# Shaping a minibinder against an iclR-type helix-turn-helix protein

A tryptophan near the target's N-terminus marks one edge of a mostly helical site, rich in aromatic and aliphatic side chains and bordered by charges. The target is an HTH iclR-type domain-containing protein from Alphaproteobacteria, possibly just one domain of it, and the binder has 63 residues.

Target: MFWRALEQLHHWERENLPGADTAVGNEVLVWLLKSKSRPRPLKDLYRSSRFSEPTIRNCLKEFATLGFASIVSNGHDMRSRFALATPKLEVTVAEYRQRFQQVAELARAEAATRPSTSLPPQNSDVPGG

Starting binder: MKPSKKEIEEELRRYERELPPKDPEIAAFAAAMLDQLKDSDTYSPEKALRLLKRYLAFEKAND

The predicted pose of the binder on its target:
Amino acid sequence: MFWRALEQLHHWERENLPGADTAVGNEVLVWLLKSKSRPRPLKDLYRSSRFSEPTIRNCLKEFATLGFASIVSNGHDMRSRFALATPKLEVTVAEYRQRFQQVAELARAEAATRPSTSLPPQNSDVPGG
Amino acid sequence: MKPSKKEIEEELRRYERELPPKDPEIAAFAAAMLDQLKDSDTYSPEKALRLLKRYLAFEKAND
Repeated sequence: MFWRALEQLHHWERENLPGADTAVGNEVLVWLLKSKSRPRPLKDLYRSSRFSEPTIRNCLKEFATLGFASIVSNGHDMRSRFALATPKLEVTVAEYRQRFQQVAELARAEAATRPSTSLPPQNSDVPGG
Repeated sequence: MKPSKKEIEEELRRYERELPPKDPEIAAFAAAMLDQLKDSDTYSPEKALRLLKRYLAFEKAND
């Protein structure tokens, strides 16, 4: 059932992915994923984002605490900080994508069989038709 | 703050009508959610839209 699978995906998301319920959390996650295995300067995120630097920094700190982000600095200069996605984030995102694809496949299968619509005479045998 | 049913419906229709080269699974997901909007007893469509948008953002980020 599509709605049950969707509810299961939502439940999994809340337990496994940080920032599911905030716009800044989602933006930071996407930015981290674009970094993949290459550290990127945090200033690039600050400049491209509509959110304030302190807001982004707090979000990154939470992600680092949870093991989803790795923040790398050059010694003691925190203004030259870099961030990248960790393997934990990459695995978790891959799992989300797989689970979503399963739900979308179910949606496609259910739409192909019997969509819930008003009762038109779709099975009427119109002579001559 | 919750978007209205109309706002959710409008956004889902955008994804449903997304032309190639987009995934047909995304269009089917959006169509299924539009059907669920007709049945207000089901899982929240706003949550489903958020899940879809997150998936699309992850796809874009992962190439």

Every structure and change in binding described here comes from computation, with nothing measured. Each design is built from, and compared with, the incumbent, meaning the best design so far. Substitutions are always in the binder, whose second and third helices face the site.

## The polar rim and the second helix

Problem. What does K38R/R54N do to the starting binder?

Solution. The predicted effect is neutral, and the starting binder stays. Position 38, in helix 2, has no lasting target contact either way. In helix 3, R54 forms a salt bridge with the target's E13. N54 replaces it with a hydrogen bond, keeps the contacts with the target's N26 and Y96, and hydrogen-bonds to the backbone of A20. Neutral polar contacts apparently can stand in for the charge.

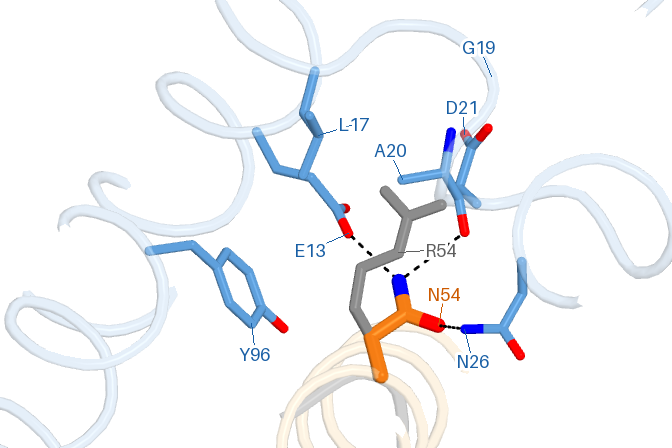
R54N beside target E13, A20, N26 and Y96, with the old side chain gray, the new one orange and target residues blue. Here and below, any dashes link polar atoms that lie close in one sampled model; the text goes by what most predictions agree on, which may be fewer bonds.

Problem. How does M33V, in helix 2, fare?

Solution. This design is expected to be a stronger binder and becomes the incumbent. Methionine lies against the target's F2 and L6, while valine reaches only F2. The contacts do not explain the gain, though a compact, less flexible hydrophobic side chain may fit more easily.

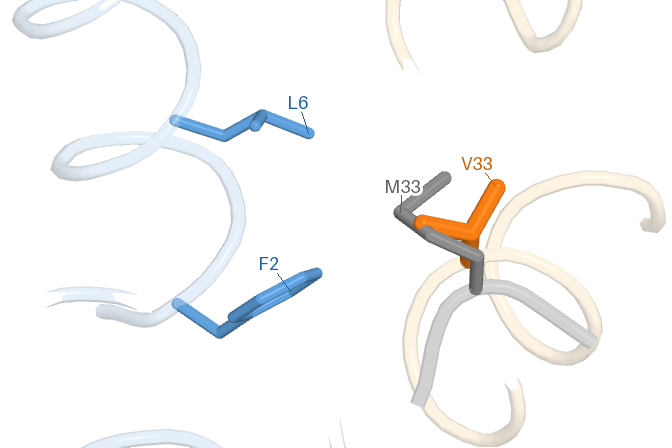
M33V with target F2 and L6.

Problem. What follows from E25S/A32G, both in helix 2?

Solution. The predicted effect is positive, and both substitutions are carried forward. E25 rests on the target's A104, close to the like charge of E105. Serine removes that likely repulsion and meets Q101 instead. At 32, glycine largely gives up alanine's contact with the target's F2 and A107, while binder A28 shifts from A107 to A104. Charge relief or a closer helix fit could be responsible.

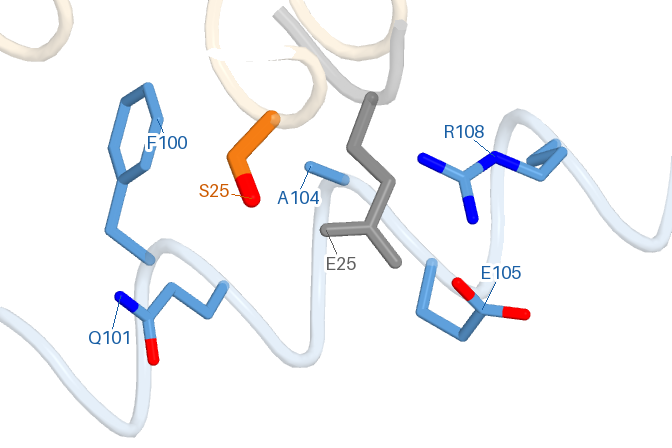
E25S with target Q101, A104 and E105.

## The third helix and its neighbours

Problem. What happens with K47Q/Y55W, both in helix 3?

Solution. A much weaker binder is expected, so the incumbent stays. Q47 keeps contact with the target's H10 and adds a hydrogen bond. W55 still lies against the target's R97, F100 and Q101 but loses tyrosine's hydrogen bond to Q101. Binder L52 also loses target F100, and binder F58 loses R97. The larger ring may disturb its neighbours, although the lost charge at 47 could contribute.

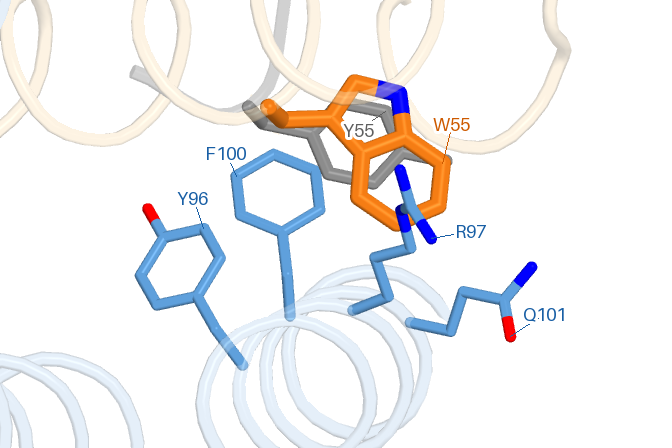
Y55W with target R97, F100 and Q101.

Problem. How does Q36V/E59G, spanning helices 2 and 3, compare?

Solution. Its predicted effect is negative, and it is dropped. Valine covers the target's F2 and W3, as glutamine does. Glycine gives up the salt bridge from E59 to the target's R97, and binder L51, R54 and F58 each lose some packing. Glycine may loosen helix 3, but the two substitutions cannot be separated.

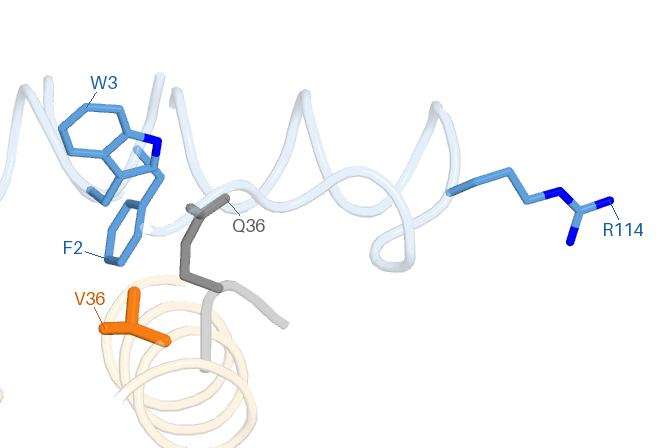
Q36V with target F2, W3 and R114.

Problem. What does reversing a charge with E59K do?

Solution. Predicted binding is about the same, and E59 is retained. Lysine loses the salt bridge and only grazes the target's R97. That bridge therefore seems dispensable, and its loss alone is unlikely to explain the previous design.

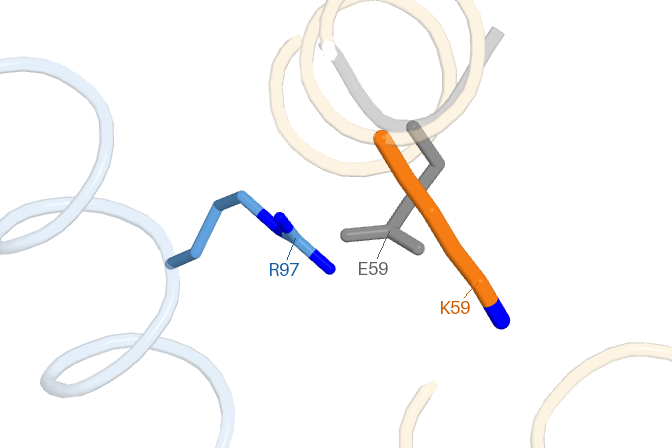
E59K with target R97.

## The aromatic patch

Problem. How does helix 2 respond to F29M/G32A?

Solution. The predicted effect is strongly negative, and neither substitution is kept. M29 touches the same target residues as phenylalanine, namely L6, F100, V103 and A104, and adds F2. A32 also meets F2, while binder A28 loses the target's A104. The contacts hardly account for so large a decline. A flexible chain may fill the patch less well than a ring, or the restored methyl group may displace the helix.

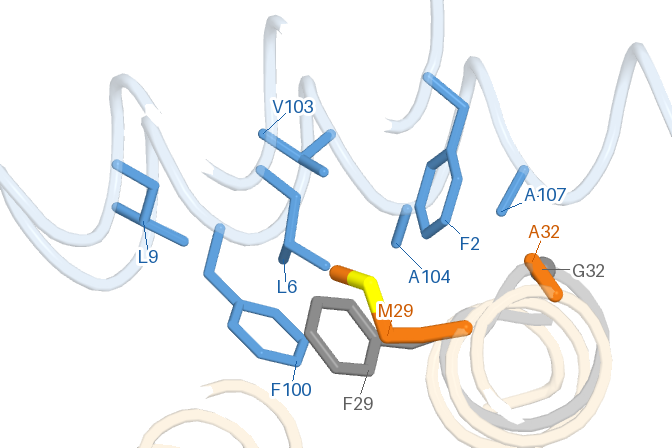
F29M/G32A with target F2, L6, F100, V103, A104 and A107.

Problem. What comes of Y55F/D63E, in helix 3 and at the C-terminus?

Solution. The expected change is negligible, leaving the incumbent in place. F55 keeps the packing against the target's R97, F100 and Q101 without the hydrogen bond. Either acid at 63 merely brushes the target's K36. The hydroxyl at 55 thus looks optional, so any harm from tryptophan there more plausibly comes from its shape.

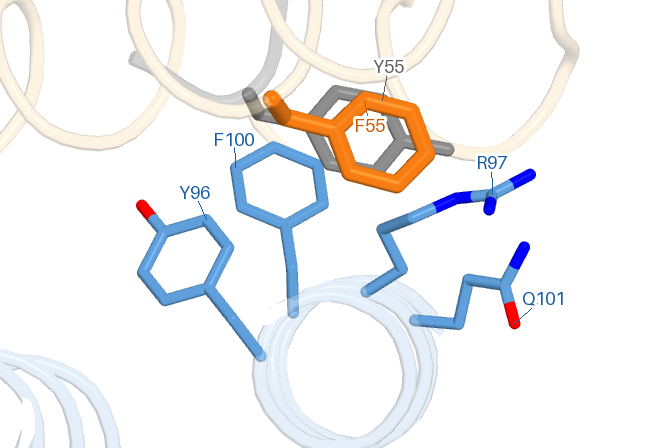
Y55F with target Y96, R97, F100 and Q101.

Problem. What is the effect of adding two rings with G32F/E59Y?

Solution. The design is expected to be a weaker binder and is set aside. F32 gains contact with the target's F2, A107 and E110, but binder A28, Q36 and Y43 lose their packing on A104, F2 and L6, respectively. Y59 scarcely reaches the target's R97. Bulk at 32 may push its neighbours out of position, though the tyrosine could share the cost.

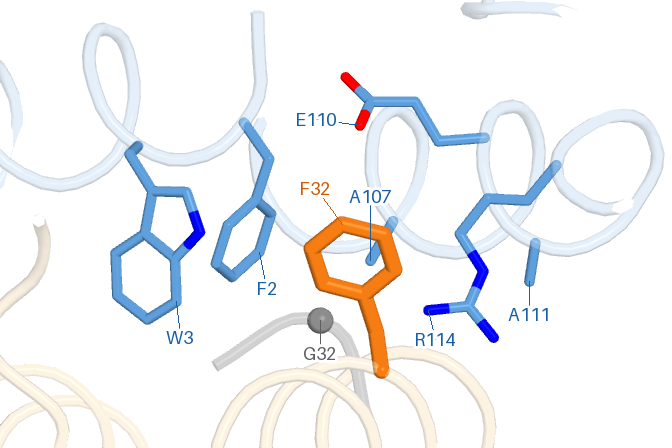
G32F with target F2, A107 and E110.

Problem. How does F29Y/Y43K, in helix 2 and the following loop, fare?

Solution. A stronger binder is expected, and this becomes the incumbent. Y29 preserves phenylalanine's contacts and adds the target's F2, with no hydrogen bond to the target evident. Residue 43 moves from the target's L6 and E7 to W3, which binder V33 and A48 now also touch. Better enclosure of that tryptophan is a plausible benefit, but neither substitution can be credited alone.

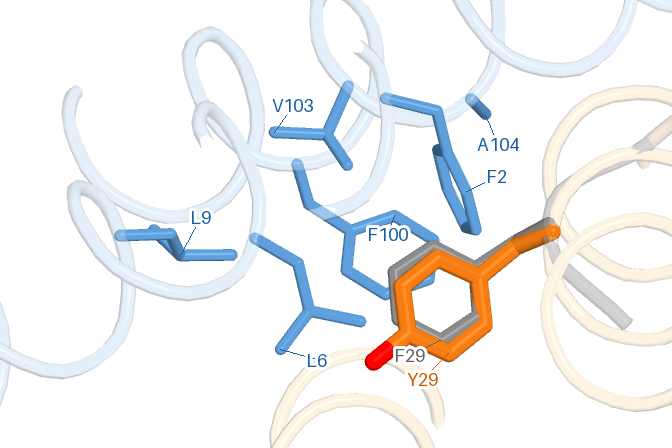
F29Y with target F2, L6, F100, V103 and A104.

Problem. What happens when Y29I/L51A shrinks a side chain on each helix?

Solution. The predicted effect is large and negative, so the incumbent holds. I29 no longer reaches the target's L6. A51 keeps the backbone hydrogen bond to the target's Y96 but loses leucine's packing against L6, L9, H10 and Y96. Together they probably leave the hydrophobic centre underfilled.

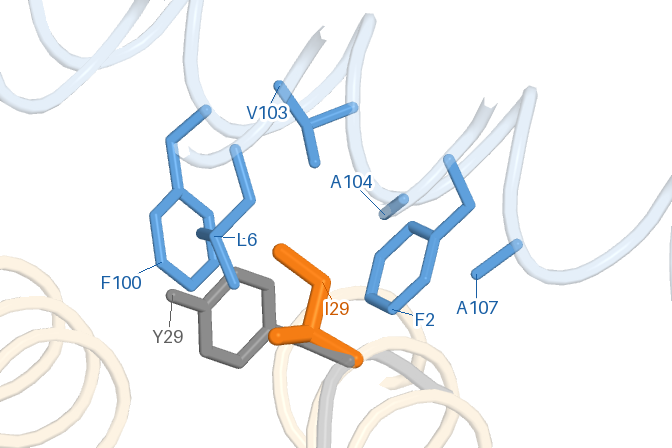
Y29I with target F2, L6, F100, V103 and A104.

Problem. How does G32A/L51K compare with the incumbent?

Solution. It is expected to be a weaker binder and goes no further. K51 still touches the target's L6, L9 and H10, adding a hydrogen bond to H10 and a salt bridge to E13, but it stops packing against Y96. A32 meets the target's F2, while binder V33 loses W3. The new polar contacts may not repay placing a charge among hydrophobic residues, and alanine at 32 is again a possible cost.

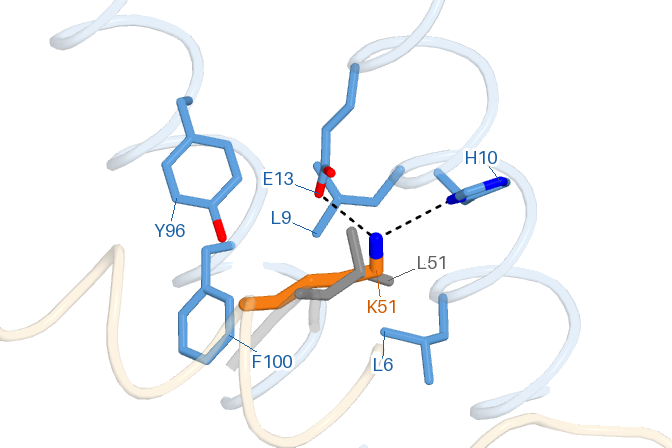
L51K with target L6, L9, H10, E13 and Y96.

## The loop and the tryptophan edge

Problem. What does K43M/E59Y do?

Solution. The predicted effect is negative, and the incumbent is unchanged. M43 touches the target's W3 and L6, but binder V33 and A48 both lose W3. Y59 again forfeits the salt bridge to the target's R97. Since E59K tolerates that loss, the rearrangement around W3 is a reasonable suspect, without clearing tyrosine itself.

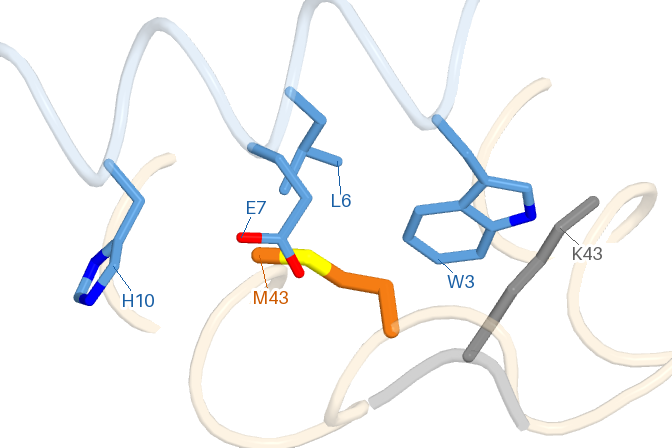
K43M with target W3 and L6.

Problem. What about P24S/K43D, in helix 2 and the loop?

Solution. This design is expected to be a weaker binder, and it is discarded. P24 only skims the target's R108, and serine makes no lasting contact. D43 loses the target's W3, as does binder A48, although binder S44 picks it up. A short acid seems a poor replacement for lysine's long chain beside a ring, though losing proline may also matter.

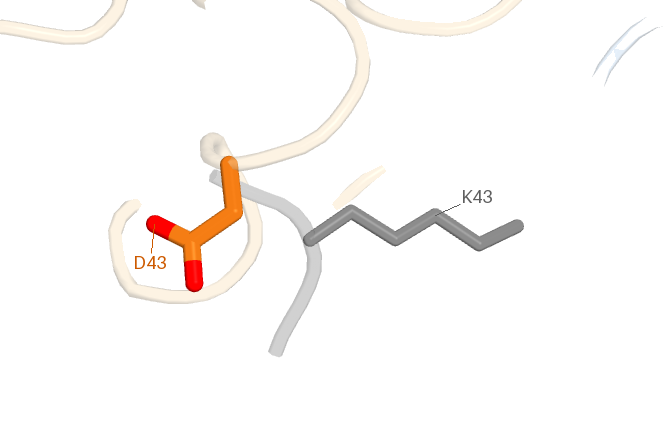
K43D, with the old binder laid onto the new pose and no target residue near enough to draw.

## The flanks of both helices

Problem. What results from S25M/R54D?

Solution. A far weaker binder is expected, and the incumbent stays. No reliable bound arrangement emerges, so the new contacts are unknown. In the incumbent, S25 touches the target's Q101, and R54 pairs with E13 and hydrogen-bonds to A20 and N26. Asparagine is tolerated at 54, so aspartate's charge near E13 is a likelier problem than its length. Methionine's bulk at 25 may also count.

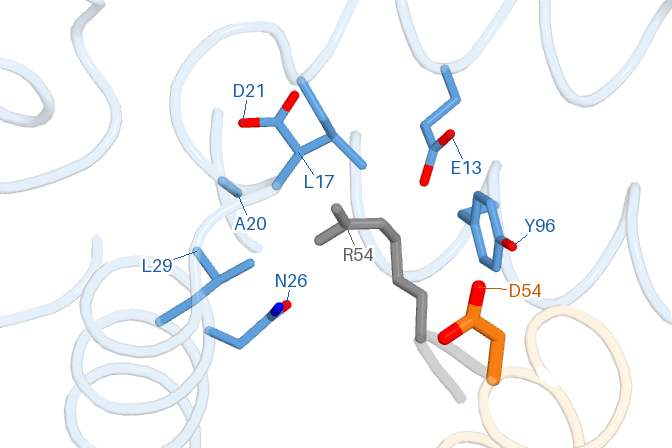
R54D near target E13, A20, N26 and Y96, with the variant laid onto the incumbent's pose.

Problem. What does K47R, an exchange of basic residues in helix 3, do?

Solution. Its predicted effect is negative, so lysine remains. In the incumbent, K47 lies along the target's L6, E7 and H10 and forms a salt bridge with E7. Arginine touches only H10, to which it hydrogen-bonds. Positive charge alone is evidently insufficient, and lysine's shape probably places it better.

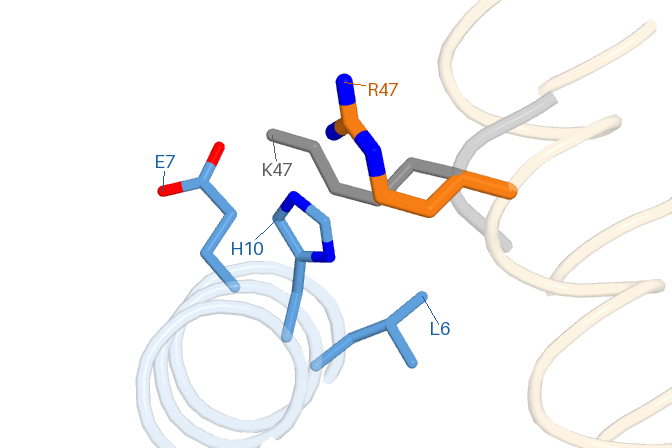
K47R with target L6, E7 and H10.

Problem. How does A28N, in helix 2, fare?

Solution. Predicted binding is essentially unchanged, and alanine is kept. Both side chains rest against the target's A104 and R108. The amide seems to have room but finds no hydrogen-bond partner on the target.

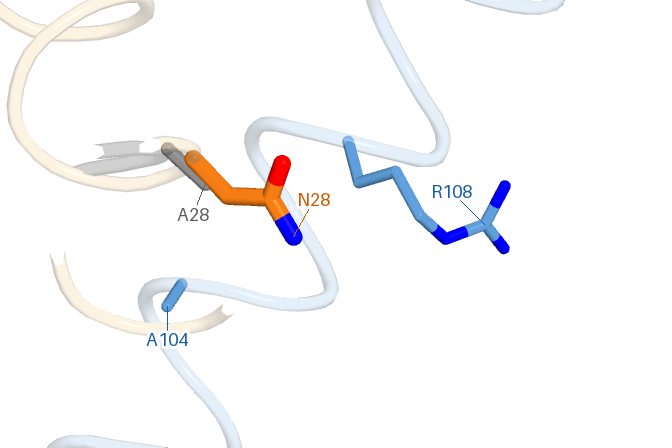
A28N with target A104 and R108.

Problem. What does V33S do in helix 2?

Solution. A weaker binder is expected, and valine stays. V33 contacts the target's F2 and W3, whereas serine only grazes F2. Binder K43 and A48 lose W3 as well. Taken with M33V, this suggests that position 33 suits a side chain that is both compact and hydrophobic.

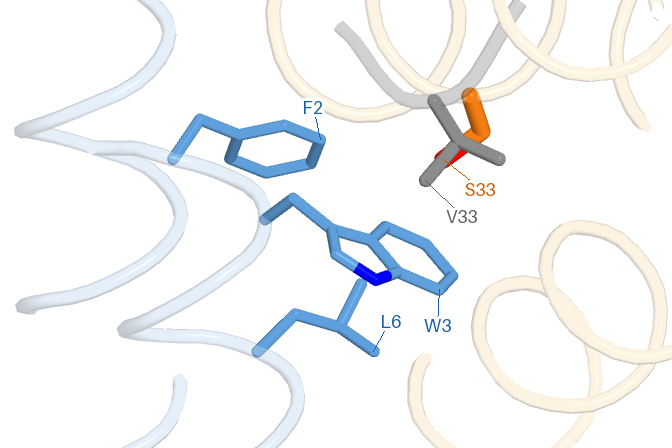
V33S with target F2, W3 and L6.

## What the target wants

The best design overall carries E25S/F29Y/A32G/M33V/Y43K. It is expected to be a much stronger binder than the starting sequence, and its interface is predicted with confidence.

Final binder: MKPSKKEIEEELRRYERELPPKDPSIAAYAAGVLDQLKDSDTKSPEKALRLLKRYLAFEKAND

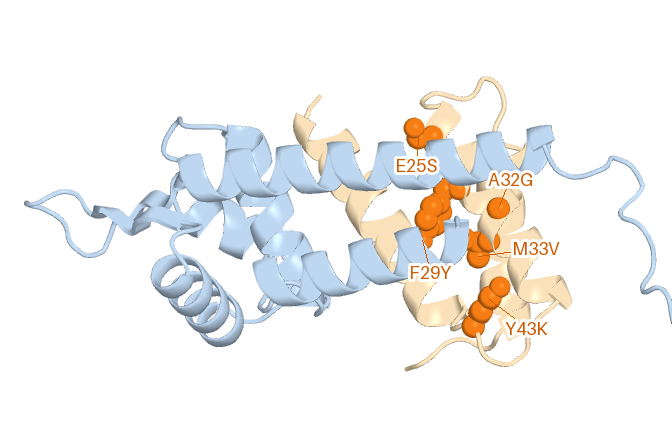
The final complex, with the target pale blue, the binder pale orange and side chains that differ from the start as orange spheres.

The predictions favor a well-filled hydrophobic centre, with an aromatic ring at binder position 29 against the target's L6 and F100, leucine at 51, and tyrosine or phenylalanine at 55. Binder F58 lies among the target's L17, L29, L33, V93 and Y96, but its importance is untested. Around the target's F2 and W3, the favored combination is glycine at 32, valine at 33 and lysine at 43.

On the rim, the predictions favor serine at 25 near the target's E105, lysine at 47 for E7, and arginine or asparagine at 54 for E13. Position 28 accepts alanine or asparagine, and 59 need not bridge to the target's R97.

The clearest substitutions to avoid are serine at 33 and arginine at 47, each predicted to weaken binding alone. Paired substitutions also caution against losing the ring at 29, adding bulk at 32, shrinking or charging 51, placing tryptophan at 55, and putting acids at 25, 43 or 54.